# Designing a minibinder against a YdeI/OmpD-associated protein

The target is a YdeI/OmpD-associated family protein from Pseudomonadota, possibly a single domain of it. Its site includes helical residues (Gln40, Val44, Glu45, Leu48, Cys49), strand residues (Ile53, Asp54, Gly55, Thr70, Pro71) and a basic loop (Arg72, Lys73, Arg75).

Target sequence: IIAFASAADWEAWLGAQPRTSSGVWLKFAKKSSGIASVSQPEAVEGALCHGWIDGQSNPVDKDFWLIRFTPRKARSRWS

Starting binder sequence: NNPNDVYETFTGESLDEILRILRRNGFRAVARAVVDVIEQLGIDPRGKRVIVEIRIKPDGSYHIRVKLYNLKTDELVNSFSFALTPAEIAAQ

Structure prediction before any mutation:
């Protein structure tokens, strides 16, 4: 599980990842928490620009929730 | 959201139907990628209404969001997003 205060920090992290990464759970702070956090729209956009996909989301508590991000797999050349 | 994006939305009452709709409407690369990402994520597409939202970016890339709803209960079961580059789009 990781967290970022901004989209720029998230995107810098994404740019450093190998294509073989198994992915990550990104933690978001809800607006009501007052905690600086990359927003879900920003995180998804950054991921897509780096060839990652989002998937499962999970609640944590009143302040936080998670989204799973993974590198998009190369599709089969035979399909 | 972004005023420079072009938006398209399609709905099917099965995976097979949404794929046919996408292909017929000139979105063959999207149809192929939807299948690939469903396989990657291990999603069961049976018994689902499938909504595909396509954002066509100014650079020609597509940013796609897919939502799957249980046909019987109308509950959102899965949601995922991916992008296609102009090169990937042109490959179809």
């Amino acid at each position: 599980i990781i967290a970022f205060a901004s989209a720029a920090d998230w995107e810098a992290w994404l740019g450093a990842q190998p294509r073989t990464s198994s992915g990550v759970w990104l933690k978001f702070a809800k607006k009501s928490s007052g905690i600086a956090s990359v927003s879900q729209p920003e995180a998804v956009e950054g991921a897509l620009c780096h060839g990652w996909i989002d998937g499962q989301s999970n609640p944590v508590d009143k302040d936080f929730w998670l989204i799973r991000f993974t590198p998009r797999k190369a599709r089969s050349r035979w399909s | 959201n972004n005023p420079n994006d072009v938006y398209e939305t399609f709905t099917g009452e099965s995976l097979d139907e949404i794929l046919r709709i996408l292909r017929r409407n000139g979105f063959r690369a999207v149809a192929r990628a939807v299948v690939d990402v469903i396989e990657q994520l291990g999603i069961d597409p049976r018994g689902k209404r499938v909504i595909v939202e396509i954002r066509i970016k100014p650079d020609g890339s597509y940013h796609i969001r897919v939502k799957l709803y249980n046909l019987k209960t109308d509950e959102l079961v899965n949601s995922f997003s991916f992008a296609l580059t102009p090169a990937e789009i042109a490959a179809q």

The binder has 92 residues and meets the site mainly through its second helix and its β-sheet. All structures and outcomes here are computed predictions, not measurements. Each mutant carries replacements in the binder and is compared with the reference, the best design so far.

## R65E + F80H + F82Y

Once these replacements are in the sequence, predicted affinity is far lower, and no reliable complex emerges. In the starting design, binder Arg65 forms a salt bridge with target Asp54, which glutamate would be expected to repel. Both phenylalanines only graze the target, although they might support the binder's fourth strand.

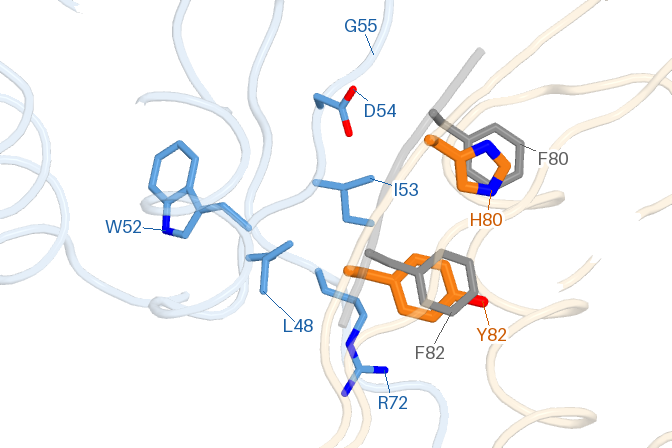
F82Y and F80H near target Leu48, Ile53, Asp54 and Arg72, with old side chains gray, new ones orange and target residues blue. These views use one predicted model apiece and draw its polar contacts as dashes; the text goes by what most predictions agree on, which may be fewer bonds.

## A33F + V34T + H63F + V77E

Carrying these replacements, the binder is predicted to bind better than the reference. Binder His63, on the third strand, hydrogen-bonds to target Glu45 and rests on Leu48. Phenylalanine gives up that bond but covers Glu45, Leu48 and Cys49, plausibly suiting this partly nonpolar helix face.

On the binder's second helix, Phe33 lies against target Arg72, which alanine hardly reached. Binder Val37 joins it, while Asp36 loses its packing against target Arg75. Positions 34 and 77 make no lasting contact. We cannot apportion the credit, and all four replacements enter the new reference.

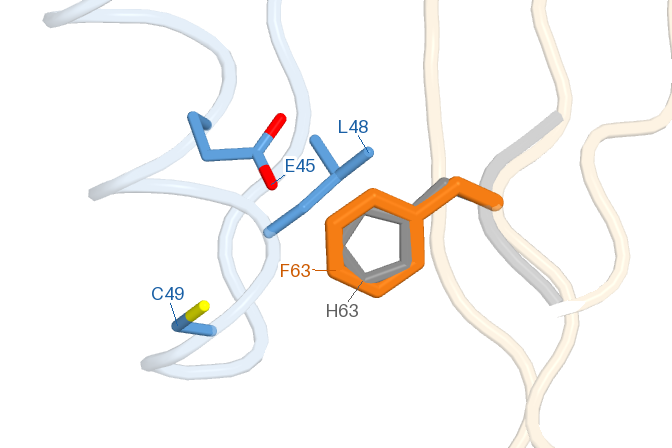
H63F beside target Glu45, Leu48 and Cys49.

## E17D + A29G + E53R

This mutant is predicted to leave the binder about as able to bind the target. None of these positions, in the first helix, second helix and second strand respectively, holds a steady target contact before or after. The reference stays.

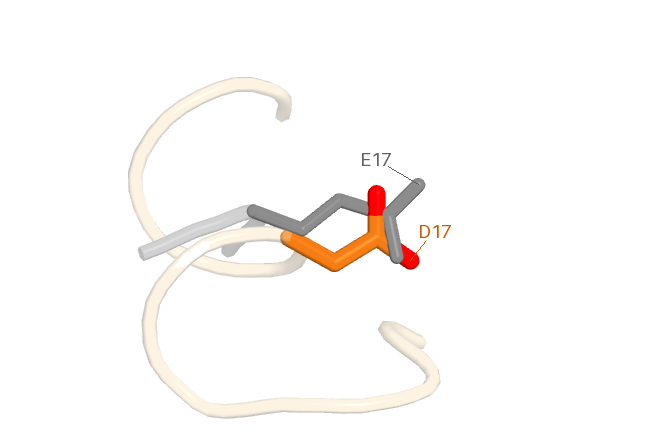
E17D, with no target residue close enough to draw.

## R23L + F63L + S81N

Here the prediction is a large regression from the reference. Binder Leu63 only brushes target Leu48, losing the ring's broad coverage. On the fourth strand, Asn81 keeps serine's hydrogen bonds to target Asp54 and adds packing against Val44 and Asp54, but the bridge from binder Arg65 to Asp54 disappears. The larger side chain may disturb that pairing. Position 23 stays off the interface.

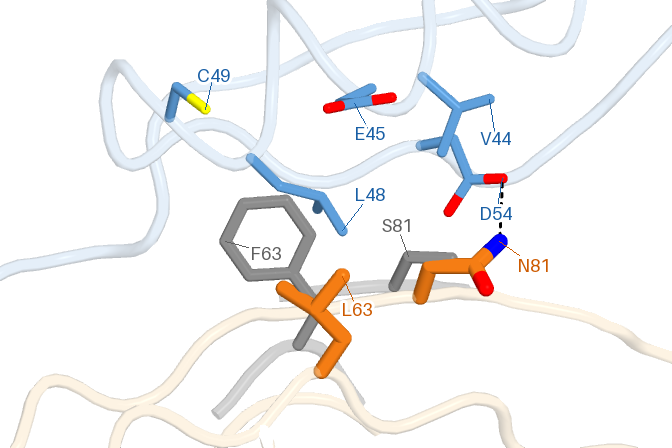
S81N and F63L with target Val44, Glu45, Leu48, Cys49 and Asp54.

## R32H + F33Y + L41N + E88R

This mutant is expected to bind far less strongly, and its placement on the target is uncertain. In the reference, binder Leu41 sits against target Ile53, a hydrophobic pairing poorly suited to asparagine. Binder Glu88, on the third helix, bridges to target Arg72, so reversing its charge could introduce repulsion. Tyr33 alters the ring beside that same arginine, while binder Arg32 has no steady contact to lose.

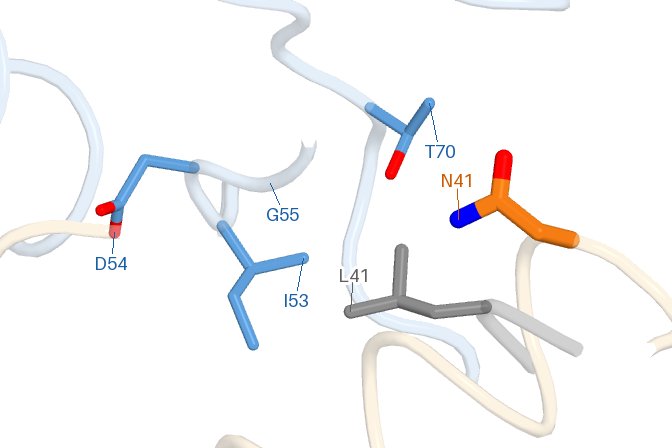
L41N near target Ile53, Asp54, Gly55 and Thr70.

## Q40A + R65D + F82I + A83I

With these replacements, computed affinity drops steeply and no dependable binding mode is found. Binder Gln40, on the second helix, hydrogen-bonds to target Thr70 and the backbone of Pro71 and Lys73, which an alanine side chain cannot do. Asp65 puts an acid where target Asp54 had a positive partner. Ile82 removes a ring, and Ile83 may crowd the spot where alanine touches target Leu48 and makes a backbone hydrogen bond to Arg72.

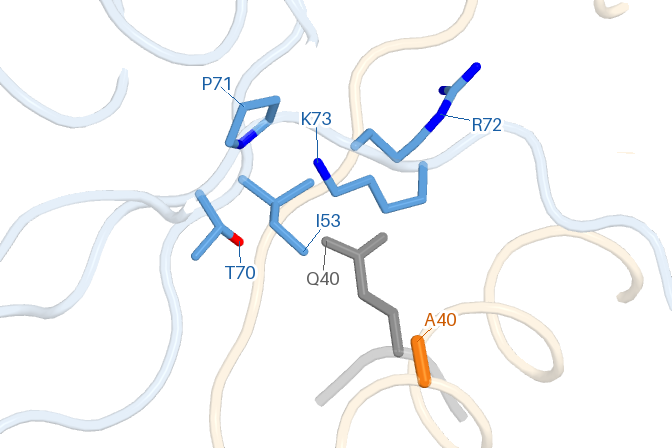
Q40A laid onto the earlier design's pose, with target Ile53, Thr70, Pro71, Arg72 and Lys73.

## R23Q + Q40P + S81R

Carrying this set, the binder is modelled to bind much worse, with no trustworthy position on the target. Proline removes the amide of binder Gln40 and tends to distort helices. Arginine might seem a natural partner for target Asp54, but it may be too large for the space Ser81 occupies beside target Leu48. Binder Arg23 has no regular partner on the target.

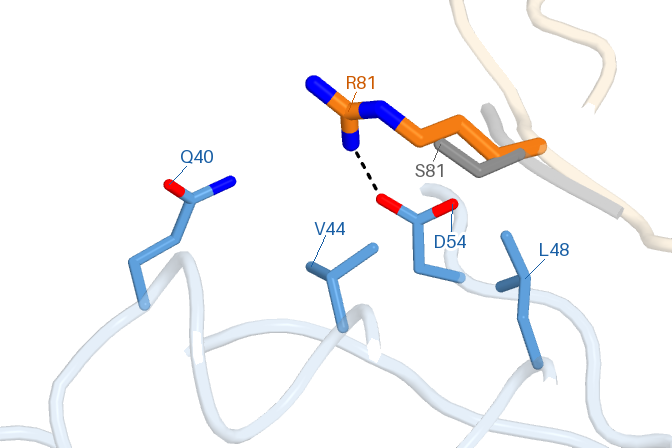
S81R near target Gln40, Val44, Leu48 and Asp54.

## E39D + F80L + F82R

The prediction leaves this binder far less able to bind, and the complex is poorly defined. All three original residues touch the target only lightly, so lost contacts explain little. One possibility is that the phenylalanines support the strand carrying binder Ser81 and Ala83. Arg82 would also bring positive charge near target Arg72.

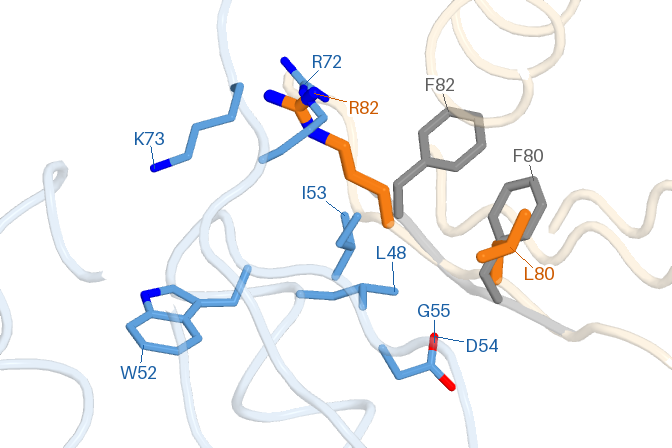
F80L and F82R laid onto the earlier design's pose, near target Leu48, Ile53, Asp54 and Arg72.

## F33E + L41S + S81N

The computed result is a major step back, without a credible bound arrangement. Glutamate could in principle pair with target Arg72 where the ring of binder Phe33 lies. However, Ser41 removes the nonpolar partner of target Ile53, and Asn81 again enlarges the residue facing target Asp54. Their effects cannot be separated.

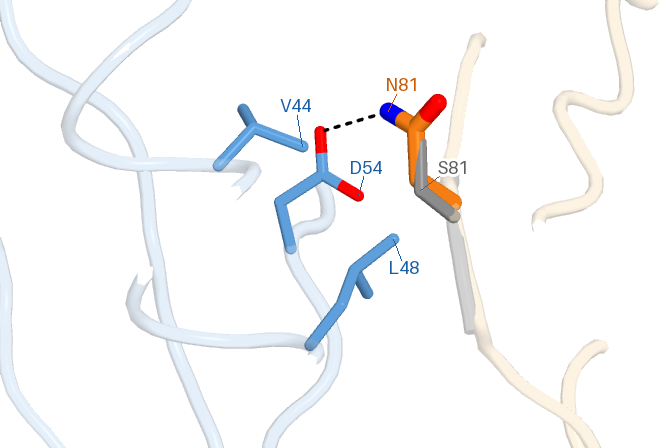
S81N beside target Val44, Leu48 and Asp54.

## R65K + F80H + S81A

This mutant is predicted to bind far less strongly and cannot be placed with confidence. Lys65 keeps the positive charge but lacks arginine's reach and hydrogen-bonding geometry. Ala81 lacks the hydroxyl that bonds to target Asp54, and His80 changes a ring lying near it. These modest changes may together undermine recognition of that one aspartate.

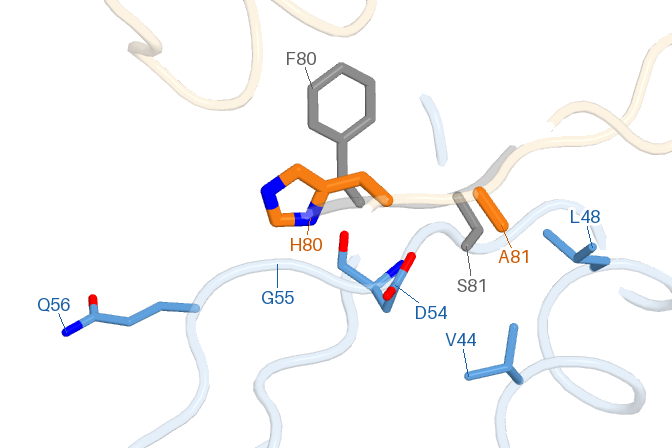
S81A and F80H with target Val44, Leu48, Asp54, Gly55 and Gln56.

## R23Y + S79P + F82S

Once these replacements are made, expected affinity is much lower and the docking is unresolved. Binder Ser79 and Phe82 only skim the target, and Arg23 makes no steady contact. The cause may be structural: proline lacks a backbone NH and could distort the fourth strand, while serine removes a large hydrophobic group from it.

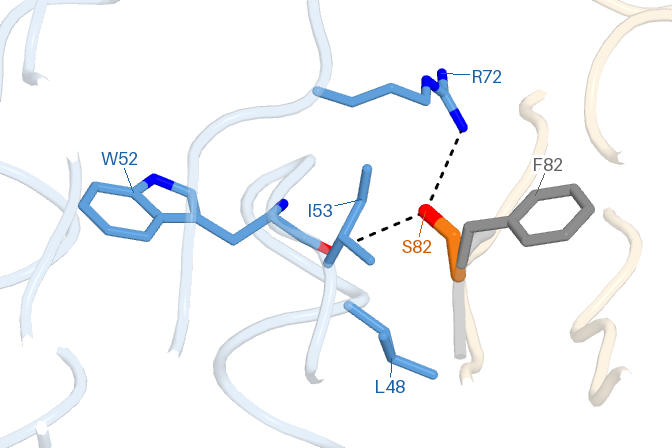
F82S near target Leu48, Trp52, Ile53 and Arg72.

## R23H + F63Y + R65E

Carrying these changes, the binder is predicted to bind far worse. Binder Tyr63 still covers target Glu45 and Leu48 but loses Cys49. Glu65 abandons target Asp54, and binder Ser81 also loses its side-chain hydrogen bond to that residue. This suggests that Arg65 and Ser81 work together, though the tyrosine may share the blame. Position 23 remains out of contact.

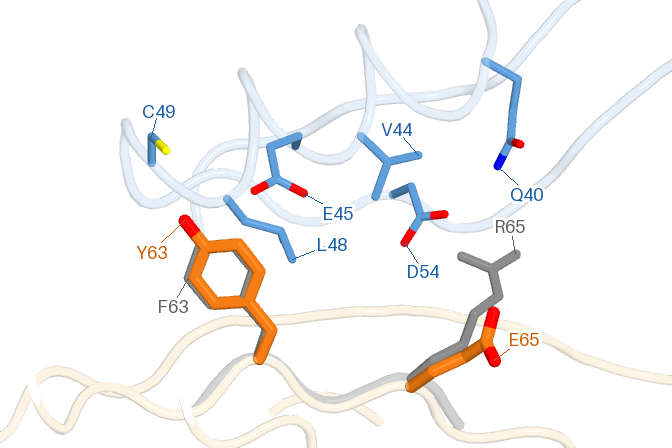
F63Y and R65E with target Val44, Glu45, Leu48, Cys49 and Asp54.

## N25R + I38L + E53R

This mutant is predicted to make the binder better able to bind the target. None of the replaced positions, in the first helix, second helix and second strand, has a steady target contact before or after. Elsewhere, binder Asp36 regains its packing against target Arg75, and binder Gln40 now also leans on target Ile53.

The effect appears indirect, perhaps a reseating of the second helix. E53R also appeared in a neutral mutant, so it is not consistently associated with a gain. All three replacements carry forward into the new reference.

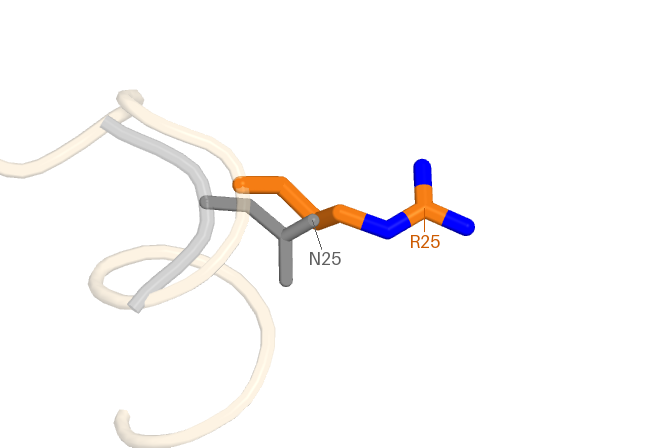
N25R, with no target residue near enough to show.

## R32Q + F33G + L71K

The prediction is essentially no change from the reference, which stays. Binder Gly33 scarcely reaches target Arg72, and Val37 loses its packing there too, but binder Asp36 gains a salt bridge to that arginine. Charge pairing may compensate for the missing ring, so Phe33 appears dispensable in this setting. Gln32 brushes target Arg75, and loop position 71 stays clear.

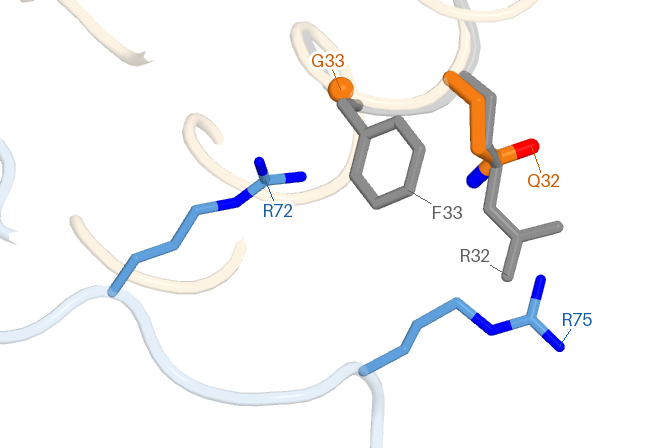
F33G and R32Q near target Arg72 and Arg75.

## R32V + E39L + R55K + R65M

This mutant is expected to bind much less strongly. In the current reference, binder Glu39 bridges to target Arg75, Arg55 on the second strand to target Glu45, and Arg65 to target Asp54. The replacements keep none of these pairings, even though Lys55 retains its charge. Binder Phe63 also slips off target Cys49, while Val32 makes no contact. The combined loss of salt bridges is the likely explanation.

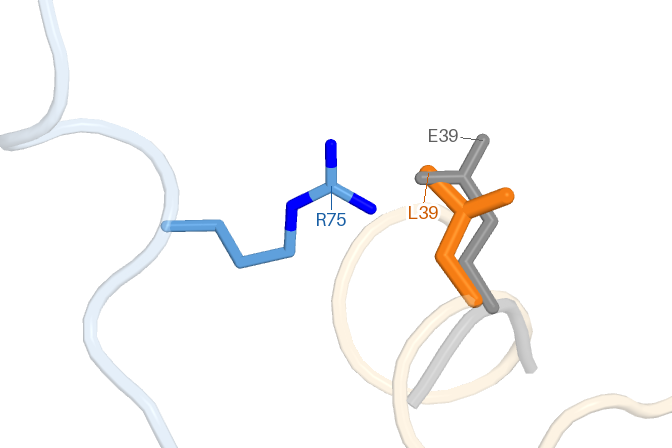
E39L beside target Arg75.

## E39K + Q40E + L84I

With these replacements in place, predicted affinity is far lower. Binder Lys39 cannot bridge to target Arg75, and Asp36 loses its packing there. Binder Glu40 still lies along target Arg72 and Lys73 and bonds to the backbone of Lys73 and Ala74, but it loses Ile53, Thr70 and Pro71. Glutamate lacks glutamine's hydrogen-bond donor, which may explain the shift.

Binder Val37 gains contact with target Ile53, and Ser81 gains a backbone-to-backbone bond with target Asp54, apparently without making up the loss. Position 84 only grazes target Arg72 either way.

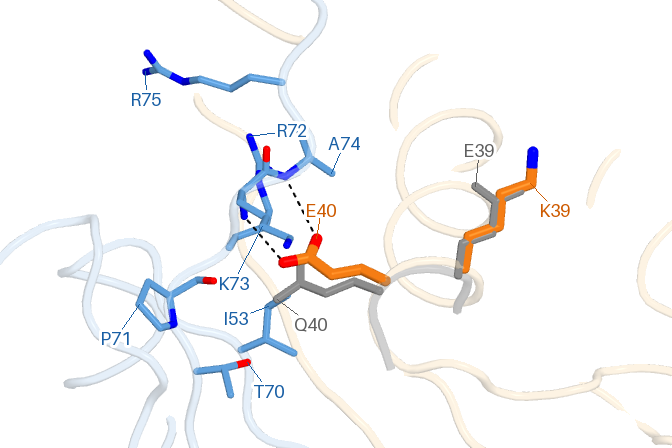
Q40E and E39K with target Ile53, Thr70, Pro71, Arg72, Lys73, Ala74 and Arg75.

## V37W + L41Q + F82Q

Carrying this combination, the binder is computed to bind far worse, and no convincing complex forms. Tryptophan may crowd the place where binder Val37 meets target Arg72. The glutamines make two hydrophobic positions polar: binder Leu41, which rests on target Ile53, and Phe82, which lies at the edge of the same patch.

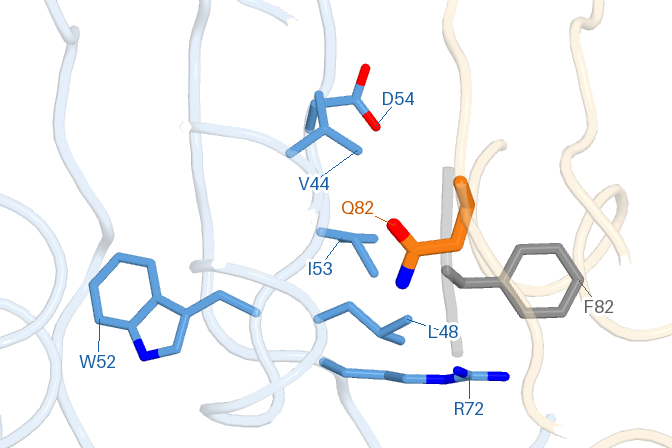
F82Q near target Leu48, Trp52, Ile53, Asp54 and Arg72.

## R25N + S61R + F63W

The model leaves this binder less able to bind the target. Binder Trp63 covers target Glu45, Leu48 and Cys49 just as phenylalanine does, but binder Lys57 loses its salt bridge to Glu45. The larger ring or the nearby Arg61 may displace it. Neither position 61 nor position 25 makes steady contact, although R25N undoes part of an earlier favorable set.

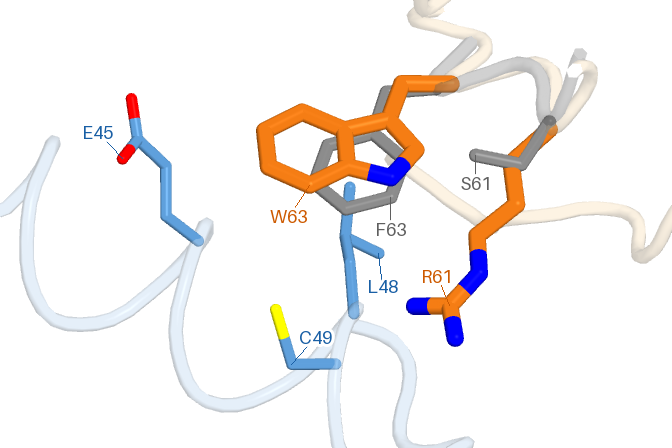
F63W and S61R with target Glu45, Leu48 and Cys49.

## S61R + F63M + K72D

The predicted result is a regression from the reference. Binder Met63 keeps target Leu48 but loses Glu45 and Cys49, suggesting that a flexible chain covers this surface less well than a ring. Arg61 just reaches target Cys49, Asp72 in a binder loop makes no contact, and binder Gln40 loses target Ile53. Because S61R is shared with the previous mutant, it could contribute to both declines.

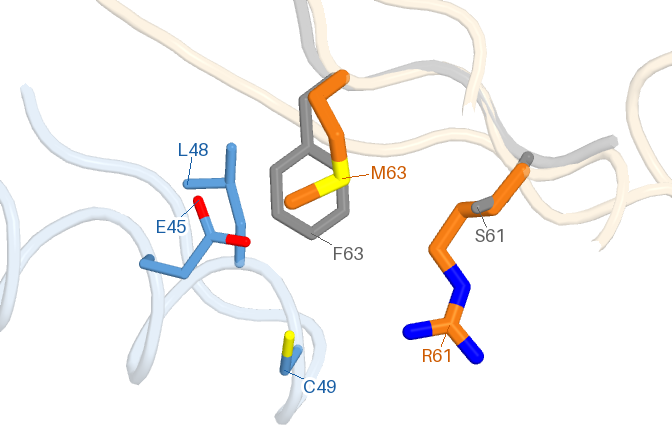
F63M and S61R beside target Glu45, Leu48 and Cys49.

## The best design and what the target wants

The best design combines A33F + V34T + H63F + V77E with N25R + I38L + E53R. It is predicted to bind far better than the starting design, with a confidently modelled interface.

Final binder sequence: NNPNDVYETFTGESLDEILRILRRRGFRAVARFTVDVLEQLGIDPRGKRVIVRIRIKPDGSYFIRVKLYNLKTDELENSFSFALTPAEIAAQ

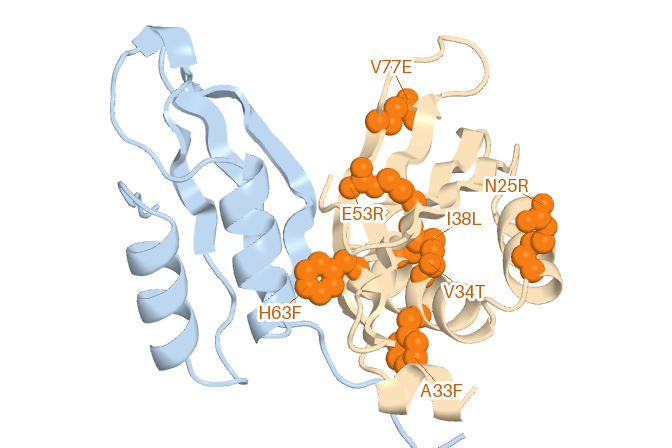
The whole final complex, with the target pale blue, the binder pale orange and side chains that differ from the start as orange spheres.

Every mutant combines several replacements, so preferences at individual positions are inferences. Against the target's helix, the predictions favor phenylalanine at binder position 63, covering Glu45, Leu48 and Cys49, with binder Arg55 and Lys57 pairing with Glu45. Mutants with leucine, methionine, tyrosine or tryptophan at 63 all fare worse.

At the target's strand, they favor binder Arg65 and a small hydroxyl-bearing Ser81 for Asp54, and hydrophobic Leu41 for Ile53. Binder Ala83 fits beside target Leu48 and offers its backbone to Arg72.

Around the target's basic loop, they favor the neutral amide of binder Gln40 for Thr70 and the nearby backbone, acidic Asp36 and Glu39 for Arg75, and acidic Glu88 with compact Val37 for Arg72. The ring at binder position 33 appears more negotiable.

The predictions argue against reversing or removing the paired charges, assuming lysine can stand in for arginine, making binder position 41 polar, or enlarging position 81. They also favor keeping proline out of the contacting helix and strand and retaining binder Phe80 and Phe82: these rings make little direct contact, yet every mutant that replaces either loses a well-defined complex.